Side-chain replacements in a nanobody against Streptomyces flavodoxin

The surface of Streptomyces flavodoxin that this nanobody covers is built from helices, loops and short stretches of two strands. Tryptophan, methionine, leucine and phenylalanine make much of it hydrophobic, while the loops also present polar histidine, asparagine and glutamine side chains.

Target sequence: MHVLVGYATAHGSTRGVAERLAATLDRAGLKTDIRPLEAVDDADAYGAFVLGSAVHNQSWLDPAKGFVRDDLELLGSRPVWLFSVGMPGALRGPWRRMGPLEAPAILRSLPAGLSYRSHELFSGVILREHLPFGGRVGFRLMGGRYGDYRDWSAIAGWASRIATELVRT

Starting nanobody: EVQLVESGGGLVQAGGSLRLFCAASGFTSSLDVMAWLRQAPGKRREWVALIHNSRIIGYAKSVKDRFTISRDNAKNTVSLQMNSLKPEDTAIYFCAKLEFSEGGLDVSWGQGTQVTVSS

Backbone model:
């Protein structure tokens, strides 16, 4: 019953999601560590995994992909949940539908054969300084607004479902 | 690296039609967002149409019902059919590829193709 919440982040919003997931699991009575995936020394120490990454170009960051690749056999023998942090919540109108369409692409970018219980795509934080020049133009043209789009209720709700599953086993 | 090349621009009379094409070289993905933008003389670049796969499509209000964006994933091309053209549609039209990520949106641009609508 020792759970790892492992994450990779570019700008820190993924860390905040991971912190809320870990706090919810801990409050449910699970022994929970939260760590950047590049700082995990011994994955074999954990009985269950909640792994996530910021999304770049419909893919997880390299440290997160590397962890999954390097520990693929171990992860296949233990309960695994996945989360991704992107920007679907910042999109307006018809563009809000793009988020669900991106999740399959994200999952295809991960090592083949990875076994997991579920995957959630959460929104992160979008700030002007996070965008390259061309991205600022495109974002504003699509009616985007900067801000913190993290849905803390959805994040905590997903972690509560994970805790329920781990208690049953 | 993706390269975007627009074609099909030219001179047309008001009320006429024109079809623009954008060819993308390099990596092909049906999940990329492709767009048309335009820039009239002395004006800022403005959004015209966006397409994500063949089903999620958006238009600027000024061109809705007159312009149609379409995509051929097999040929990695995007088209803009422009009907009922008006002099205010005169602009350089740019093809763009948009990539979503944590923290934002990257845009790659083509060189543009001139469309001139005479009154």
């Amino acid at each position: 019953m020792h759970v790892l919440v492992g994450y990779a982040t570019a700008h820190g919003s993924t860390r905040g999601v991971a912190e809320r997931l870990a706090a919810t699991l801990d409050r449910a009575g699970l022994k929970t560590d939260i760590r950047p995936l590049e700082a995990v020394d011994d994955a074999d120490a954990y009985g269950a995994f909640v792994l996530g990454s910021a999304v770049h170009n419909q893919s997880w960051l390299d440290p997160a992909k590397g962890f999954v690749r390097d520990d693929l056999e171990l992860l296949g023998s233990r309960p695994v949940w996945l989360f991704s942090v992107g920007m679907p919540g910042a999109l307006r109108g018809p563009w809000r539908r793009m988020g669900p369409l991106e999740a399959p692409a994200i999952l295809r970018s991960l090592p083949a054969g990875l076994s997991y219980r579920s995957h959630e795509l959460f929104s992160g934080v979008i700030l002007r300084e996070h965008l390259p020049f061309g991205g600022r133009v495109g974002f504003r043209l699509m009616g985007g607004r900067y801000g913190d789009y993290r849905d803390w209720s959805a994040i905590a709700g997903w972690a509560s479902r994970i805790a329920t599953e781990l208690v049953r086993t | 690296e993706v390269q975007l090349v627009e074609s099909g621009g030219g001179l047309v009379q008001a009320g006429g039609s024109l079809r623009l094409f954008c060819a993308a070289s390099g990596f092909t993905s049906s999940l990329d967002v492709m767009a048309w933008l335009r820039q009239a003389p002395g004006k800022r670049r403005e959004w015209v149409a966006l397409i994500h796969n063949s089903r999620i499509i958006g238009y600027a209000k000024s061109v809705k019902d007159r312009f149609t964006i379409s995509r051929d994933n097999a040929k990695n091309t995007v088209s803009l059919q422009m009907n009922s053209l008006k002099p205010e549609d005169t602009a350089i039209y740019f093809c763009a590829k948009l990539e979503f990520s944590e923290g934002g949106l990257d845009v790659s641009w083509g060189q543009g193709t001139q469309v001139t609508v005479s009154s």

All structures and outcomes here are computed, and none has been confirmed by experiment. Numbering runs sequentially along each chain and follows no antibody scheme. Each round modifies the parent sequence, meaning the best design so far, and is judged against it.

1. The first round combines H52A in CDR2 with F100M and E102S in CDR3. The starting nanobody cannot be placed reliably on the target, so the old residues have no contacts we can assign. The predicted affinity of the variant comes out about even with the parent's. Its placement is also uncertain, leaving no structural explanation, and the parent sequence stays.

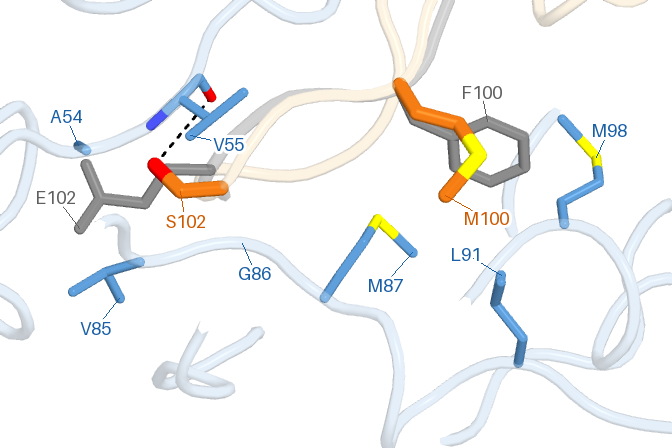
Binder replacements E102S and F100M with target A54, V55, V85, M87 and M98, showing old side chains in gray, new ones in orange and target residues in blue. These views use one predicted model apiece and draw its polar contacts as dashes; a bond that most other predictions lack is treated as absent in the text.

2. Next comes V107N, which puts a polar amide in place of a CDR3 valine whose partners are undefined. Binding drops, according to the model, and the valine stays. The loss of hydrophobic surface may matter, but neither design has a dependable pose in which to check that.

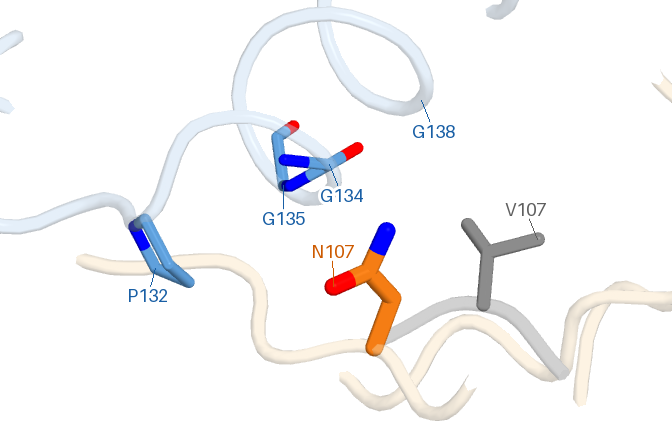
Binder replacement V107N with target P132, G134, G135 and G138.

3. H52V, F100T and E102V install small, branched side chains at the positions from round 1, where the old contacts are unknown. The prediction is for weaker binding than the parent's, so all three are dropped. The variant finds no trustworthy placement, and the loss cannot be traced to any one replacement.

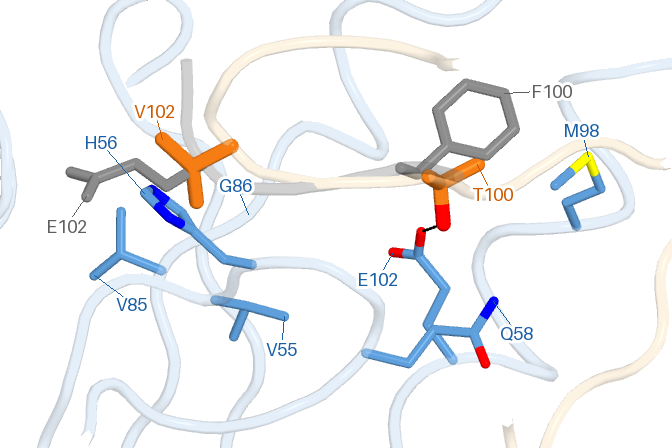
Binder replacements E102V and F100T with target V55, H56, Q58, V85 and M98.

4. H52A and G58I in CDR2 come with S101R in CDR3, again at positions with no assignable contacts. Set against the parent, the computed affinity is roughly level. Trimming the histidine while adding hydrophobic bulk and a positive charge leaves the binding mode unresolved, and the starting sequence remains the parent.

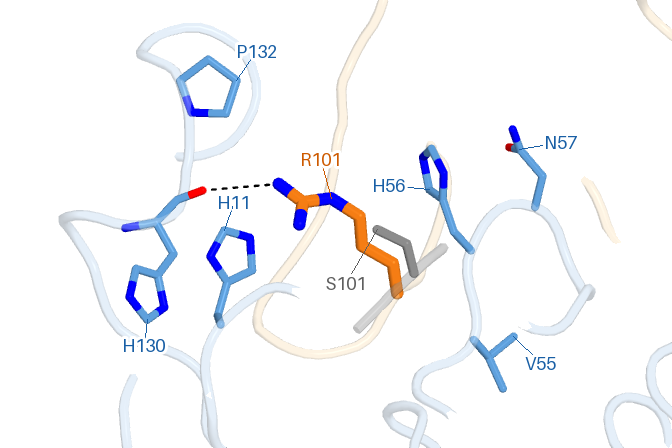
Binder replacement S101R with target H11, H56, N57, H130 and P132.

5. H52F and G58H in CDR2 accompany E99R, a charge reversal in CDR3; the partners of the old residues are undefined. Modelled binding rises sharply, and the nanobody now takes a definite pose. F52 rests against target W95, M98 and L101, H58 lies on target L141, and R99 both contacts and hydrogen-bonds to target N57. A phenyl ring plausibly suits that hydrophobic helical patch better than the more polar histidine, and fills more of it than the alanine or valine tried earlier. At 58, histidine offers a surface that glycine lacks, while the long arginine at 99 can donate a hydrogen bond to the target's amide. The gain belongs to the three together, and all enter the parent sequence.

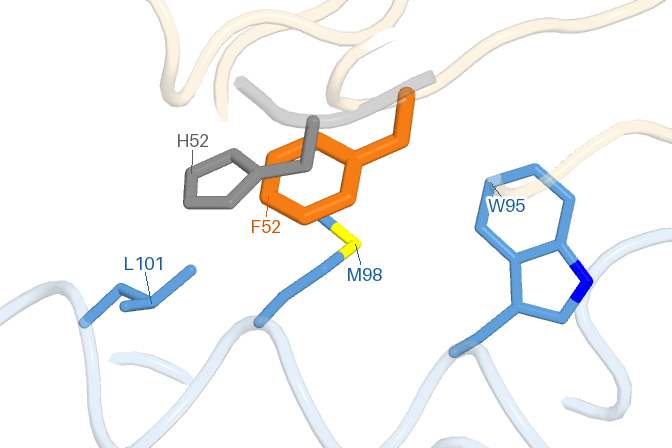
Binder replacement H52F with target W95, M98 and L101.

6. R55L exchanges a CDR2 arginine that has no persistent target contact for leucine. Binding is predicted to be much weaker than the parent's, so R55 stays. The leucine makes no lasting contact either, but the interface shifts elsewhere. Binder L50 leaves target L141 and M142, and binder L31 trades its contact with target L101 for a backbone hydrogen bond to target Q58. Binder L105 picks up target G138 and F139. Position 55 seems to act indirectly, perhaps through the shape of CDR2, and the new contacts apparently fail to repay the lost hydrophobic ones.

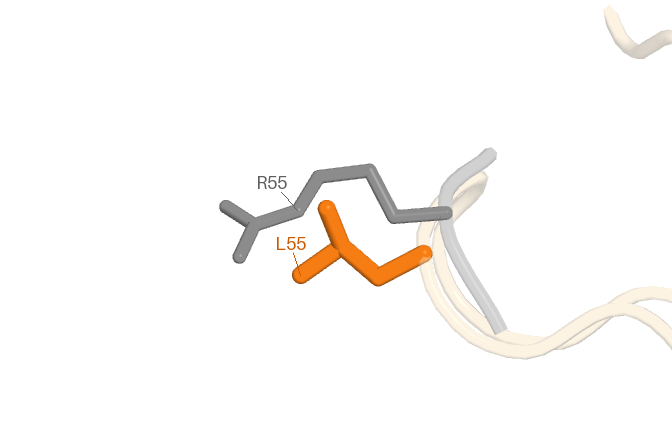
Binder replacement R55L, with the old binder superposed on the new pose and no target residue near enough to draw.

7. H58G and R99E restore two starting residues, alongside G104S. In the parent, H58 meets target L141, R99 hydrogen-bonds to target N57, and G104 grazes target H130 and L131. The variant's predicted affinity comes out behind, and the parent is kept. G58 loses the contact with L141, and E99 still touches N57 but without that hydrogen bond. S104 bonds to the backbone of target H130, and new hydrogen bonds link binder F100, S101 and E102 to target N57, H56 and A10, respectively. Meanwhile, binder V33 loses target M142, binder F100 loses target F139, and binder G103 loses its bond to target H130. The added polar contacts appear not to make up for the lost packing, though the three replacements cannot be separated.

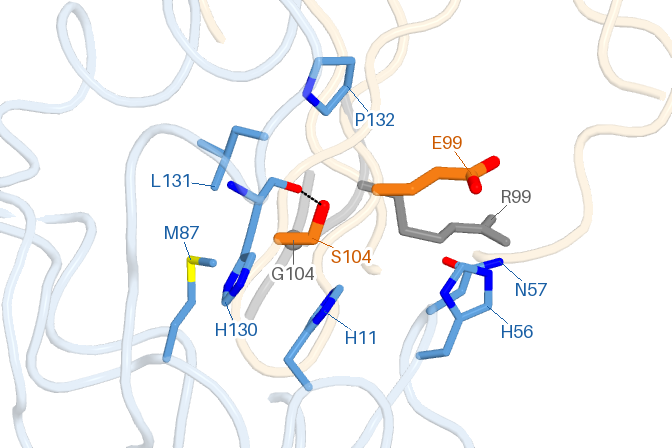
Binder replacements G104S and R99E with target H56, N57, H130 and L131.

8. I57M alters a CDR2 isoleucine that only brushes target W95. Binding falls steeply in the model, and I57 is retained. The variant can no longer be placed with confidence, which so marginal a contact does not explain. The branched isoleucine may brace its loop in a way that flexible methionine cannot.

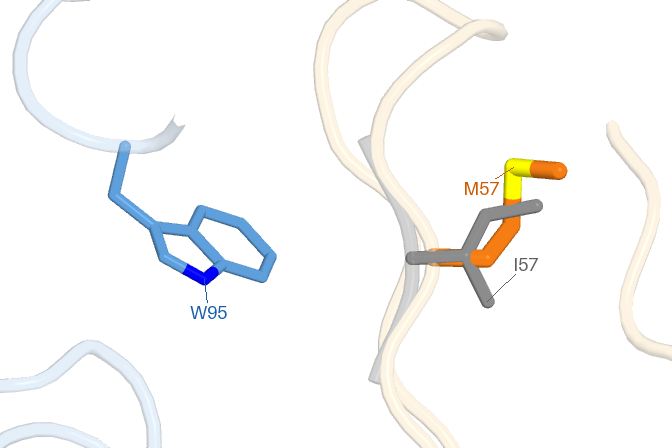
Binder replacement I57M with target W95, the variant superposed on the parent's pose.

9. S30D introduces a negative charge in CDR1, where the serine has no regular partner on the target. The prediction is for greatly weakened binding, so the serine stays. No reliable pose remains, and direct contacts give no reason. One possibility is that aspartate disturbs the loop carrying neighbouring binder L31, which does reach the target.

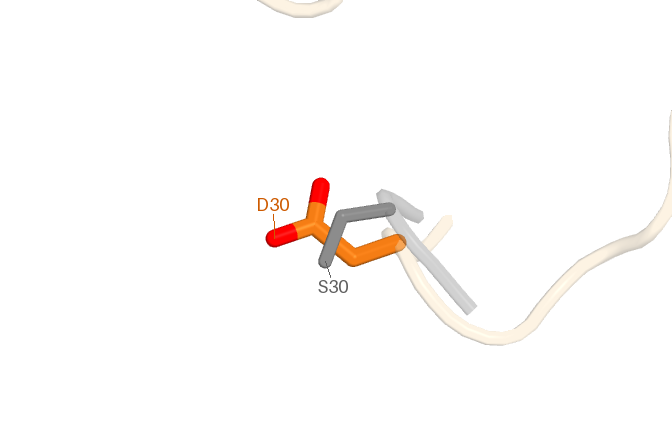
Binder replacement S30D, with no target residue close enough to show.

10. S101A removes the hydroxyl from a CDR3 serine lying against target H56. The expected affinity ends up far behind the parent's, and the replacement is discarded. The binding mode becomes uncertain too. The serine has no hydrogen bond to the target in the parent, so its hydroxyl may instead support the conformation of CDR3.

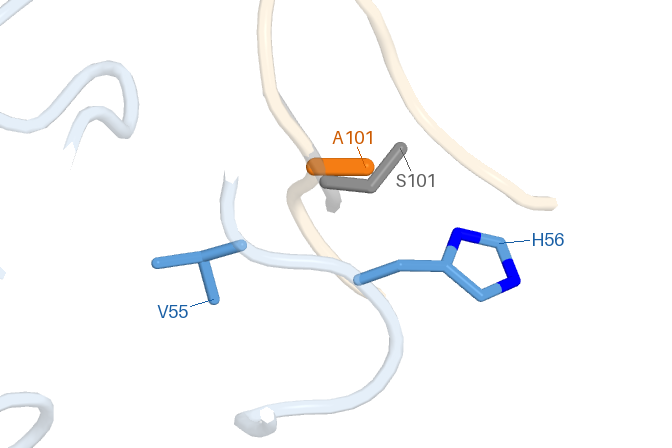
Binder replacement S101A with target V55 and H56.

11. This round combines I51L, S101F and E102K. Binder I51 lightly touches target W95, and S101 sits against target H56. Binder E102 hydrogen-bonds to target S13, contacts target A54 and V85, and uses its backbone to bond with target V55 and H56. Computed binding drops heavily, and the parent stands. The variant has no dependable placement. A bulky ring next to a reversed charge could disrupt this closely fitted stretch of CDR3, although I51L may also contribute.

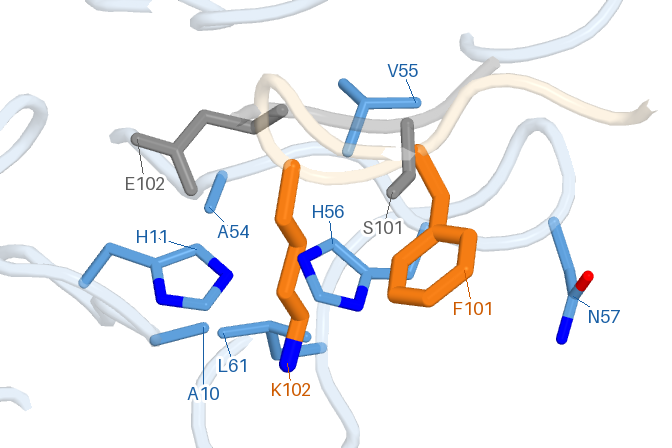
Binder replacements E102K and S101F with target H11, A54, V55, H56 and N57, the variant superposed on the parent's pose.

12. L105N puts asparagine in place of a CDR3 leucine that nestles against target L131 and G135. The model calls binding much weaker than the parent's, so L105 stays. The pose is no longer well defined. Asparagine is similar in shape but polar, and probably pays for shedding water at a site that offers it little in return.

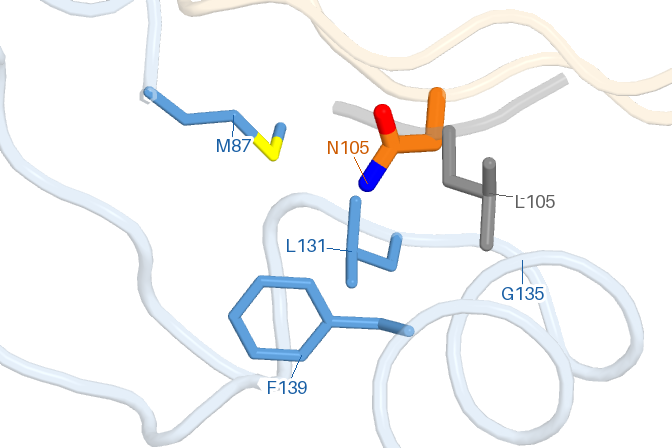
Binder replacement L105N with target M87, L131, G135 and F139.

13. E102D shortens by one methylene the glutamate that bonds to target S13, V55 and H56 and rests on target A54 and V85. The predicted affinity comes out far ahead, and D102 joins the parent sequence. Aspartate keeps the contacts with A54 and V85 and the backbone pairing with V55, and adds a contact with target G86. It gives up S13 and now bonds to H56 through its side chain instead of its backbone. Since the charge is unchanged, the likely reason is fit: the shorter acid seems to sit more comfortably beside the strands.

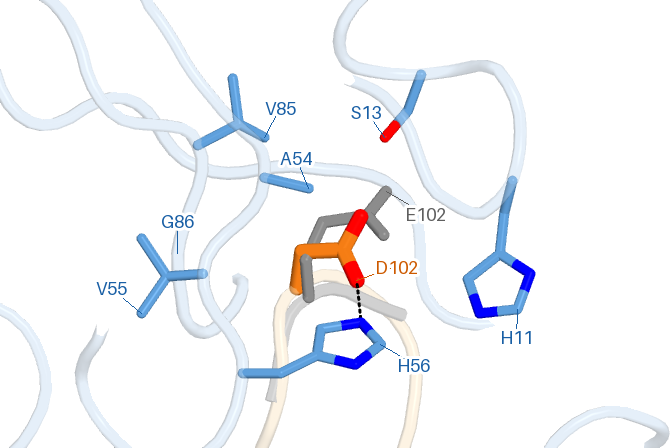
Binder replacement E102D with target S13, A54, V55, H56, V85 and G86.

14. D106E lengthens a CDR3 aspartate that makes no sustained target contact. Binding holds about steady in the model, and the parent keeps D106. The glutamate just reaches target N57, apparently too glancing an encounter to matter.

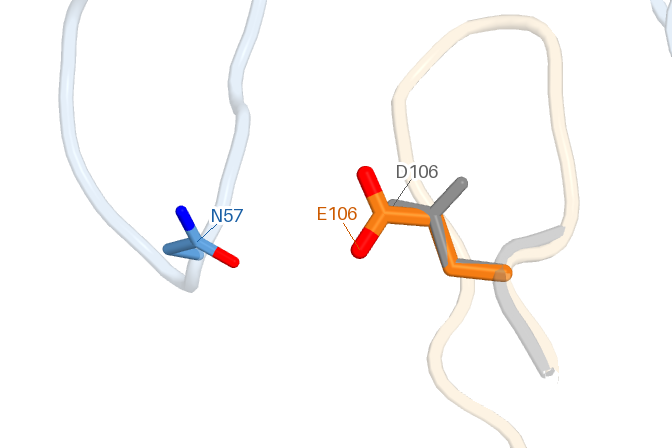
Binder replacement D106E with target N57.

15. I56F, L98Y and F100A are made together. Binder I56 lies on target P94 and W95, and binder L98 skims target M142. Binder F100 is surrounded by target M87, L91, M98, I126, F139 and M142. Binding is predicted to weaken greatly, and none of the three is kept. The variant lacks a credible pose. Emptying the hydrophobic pocket around F100 is a natural explanation, but the larger rings at 56 and 98 could also crowd the interface.

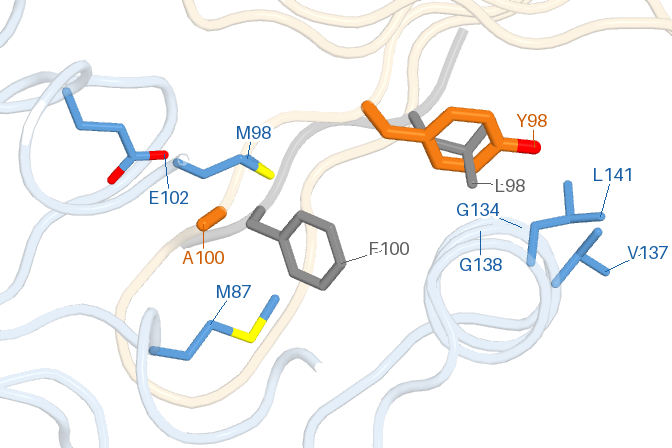
Binder replacements F100A and L98Y with target M87, M98, G138 and L141.

The best design overall carries H52F, G58H, E99R and E102D. It is predicted to bind far better than the starting nanobody, with a confidently modelled interface.

Final nanobody: EVQLVESGGGLVQAGGSLRLFCAASGFTSSLDVMAWLRQAPGKRREWVALIFNSRIIHYAKSVKDRFTISRDNAKNTVSLQMNSLKPEDTAIYFCAKLRFSDGGLDVSWGQGTQVTVSS

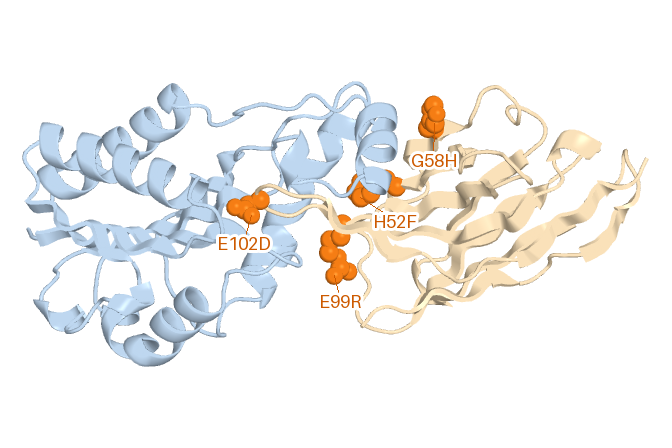
The whole final complex, with the target in pale blue, the binder in pale orange and the side chains that differ from the start as orange spheres.

Against this target, the predictions favor broad hydrophobic coverage beside a few well-placed polar groups. Binder F100 occupies the methionine-rich pocket, while V33, L50, F52 and I56 gather around target W95. Framework W47 and CDR2 H58 cover target L141, and binder L105 and V107 meet target L131 and P132, respectively. Aromatic or aliphatic side chains appear to suit these sites, although many were never varied alone.

On the polar side, the predictions favor a short acid at binder 102, bonded to target V55 and H56, and serine at 101. The preferred design also pairs binder R99 with target N57 and binder S29 with target Q58. They argue against asparagine at 105 or 107, and against giving up hydrophobic packing for extra hydrogen bonds. They also favor keeping binder S30, R55 and I57, which have little or no target contact, yet where each replacement tried costs a great deal of predicted binding.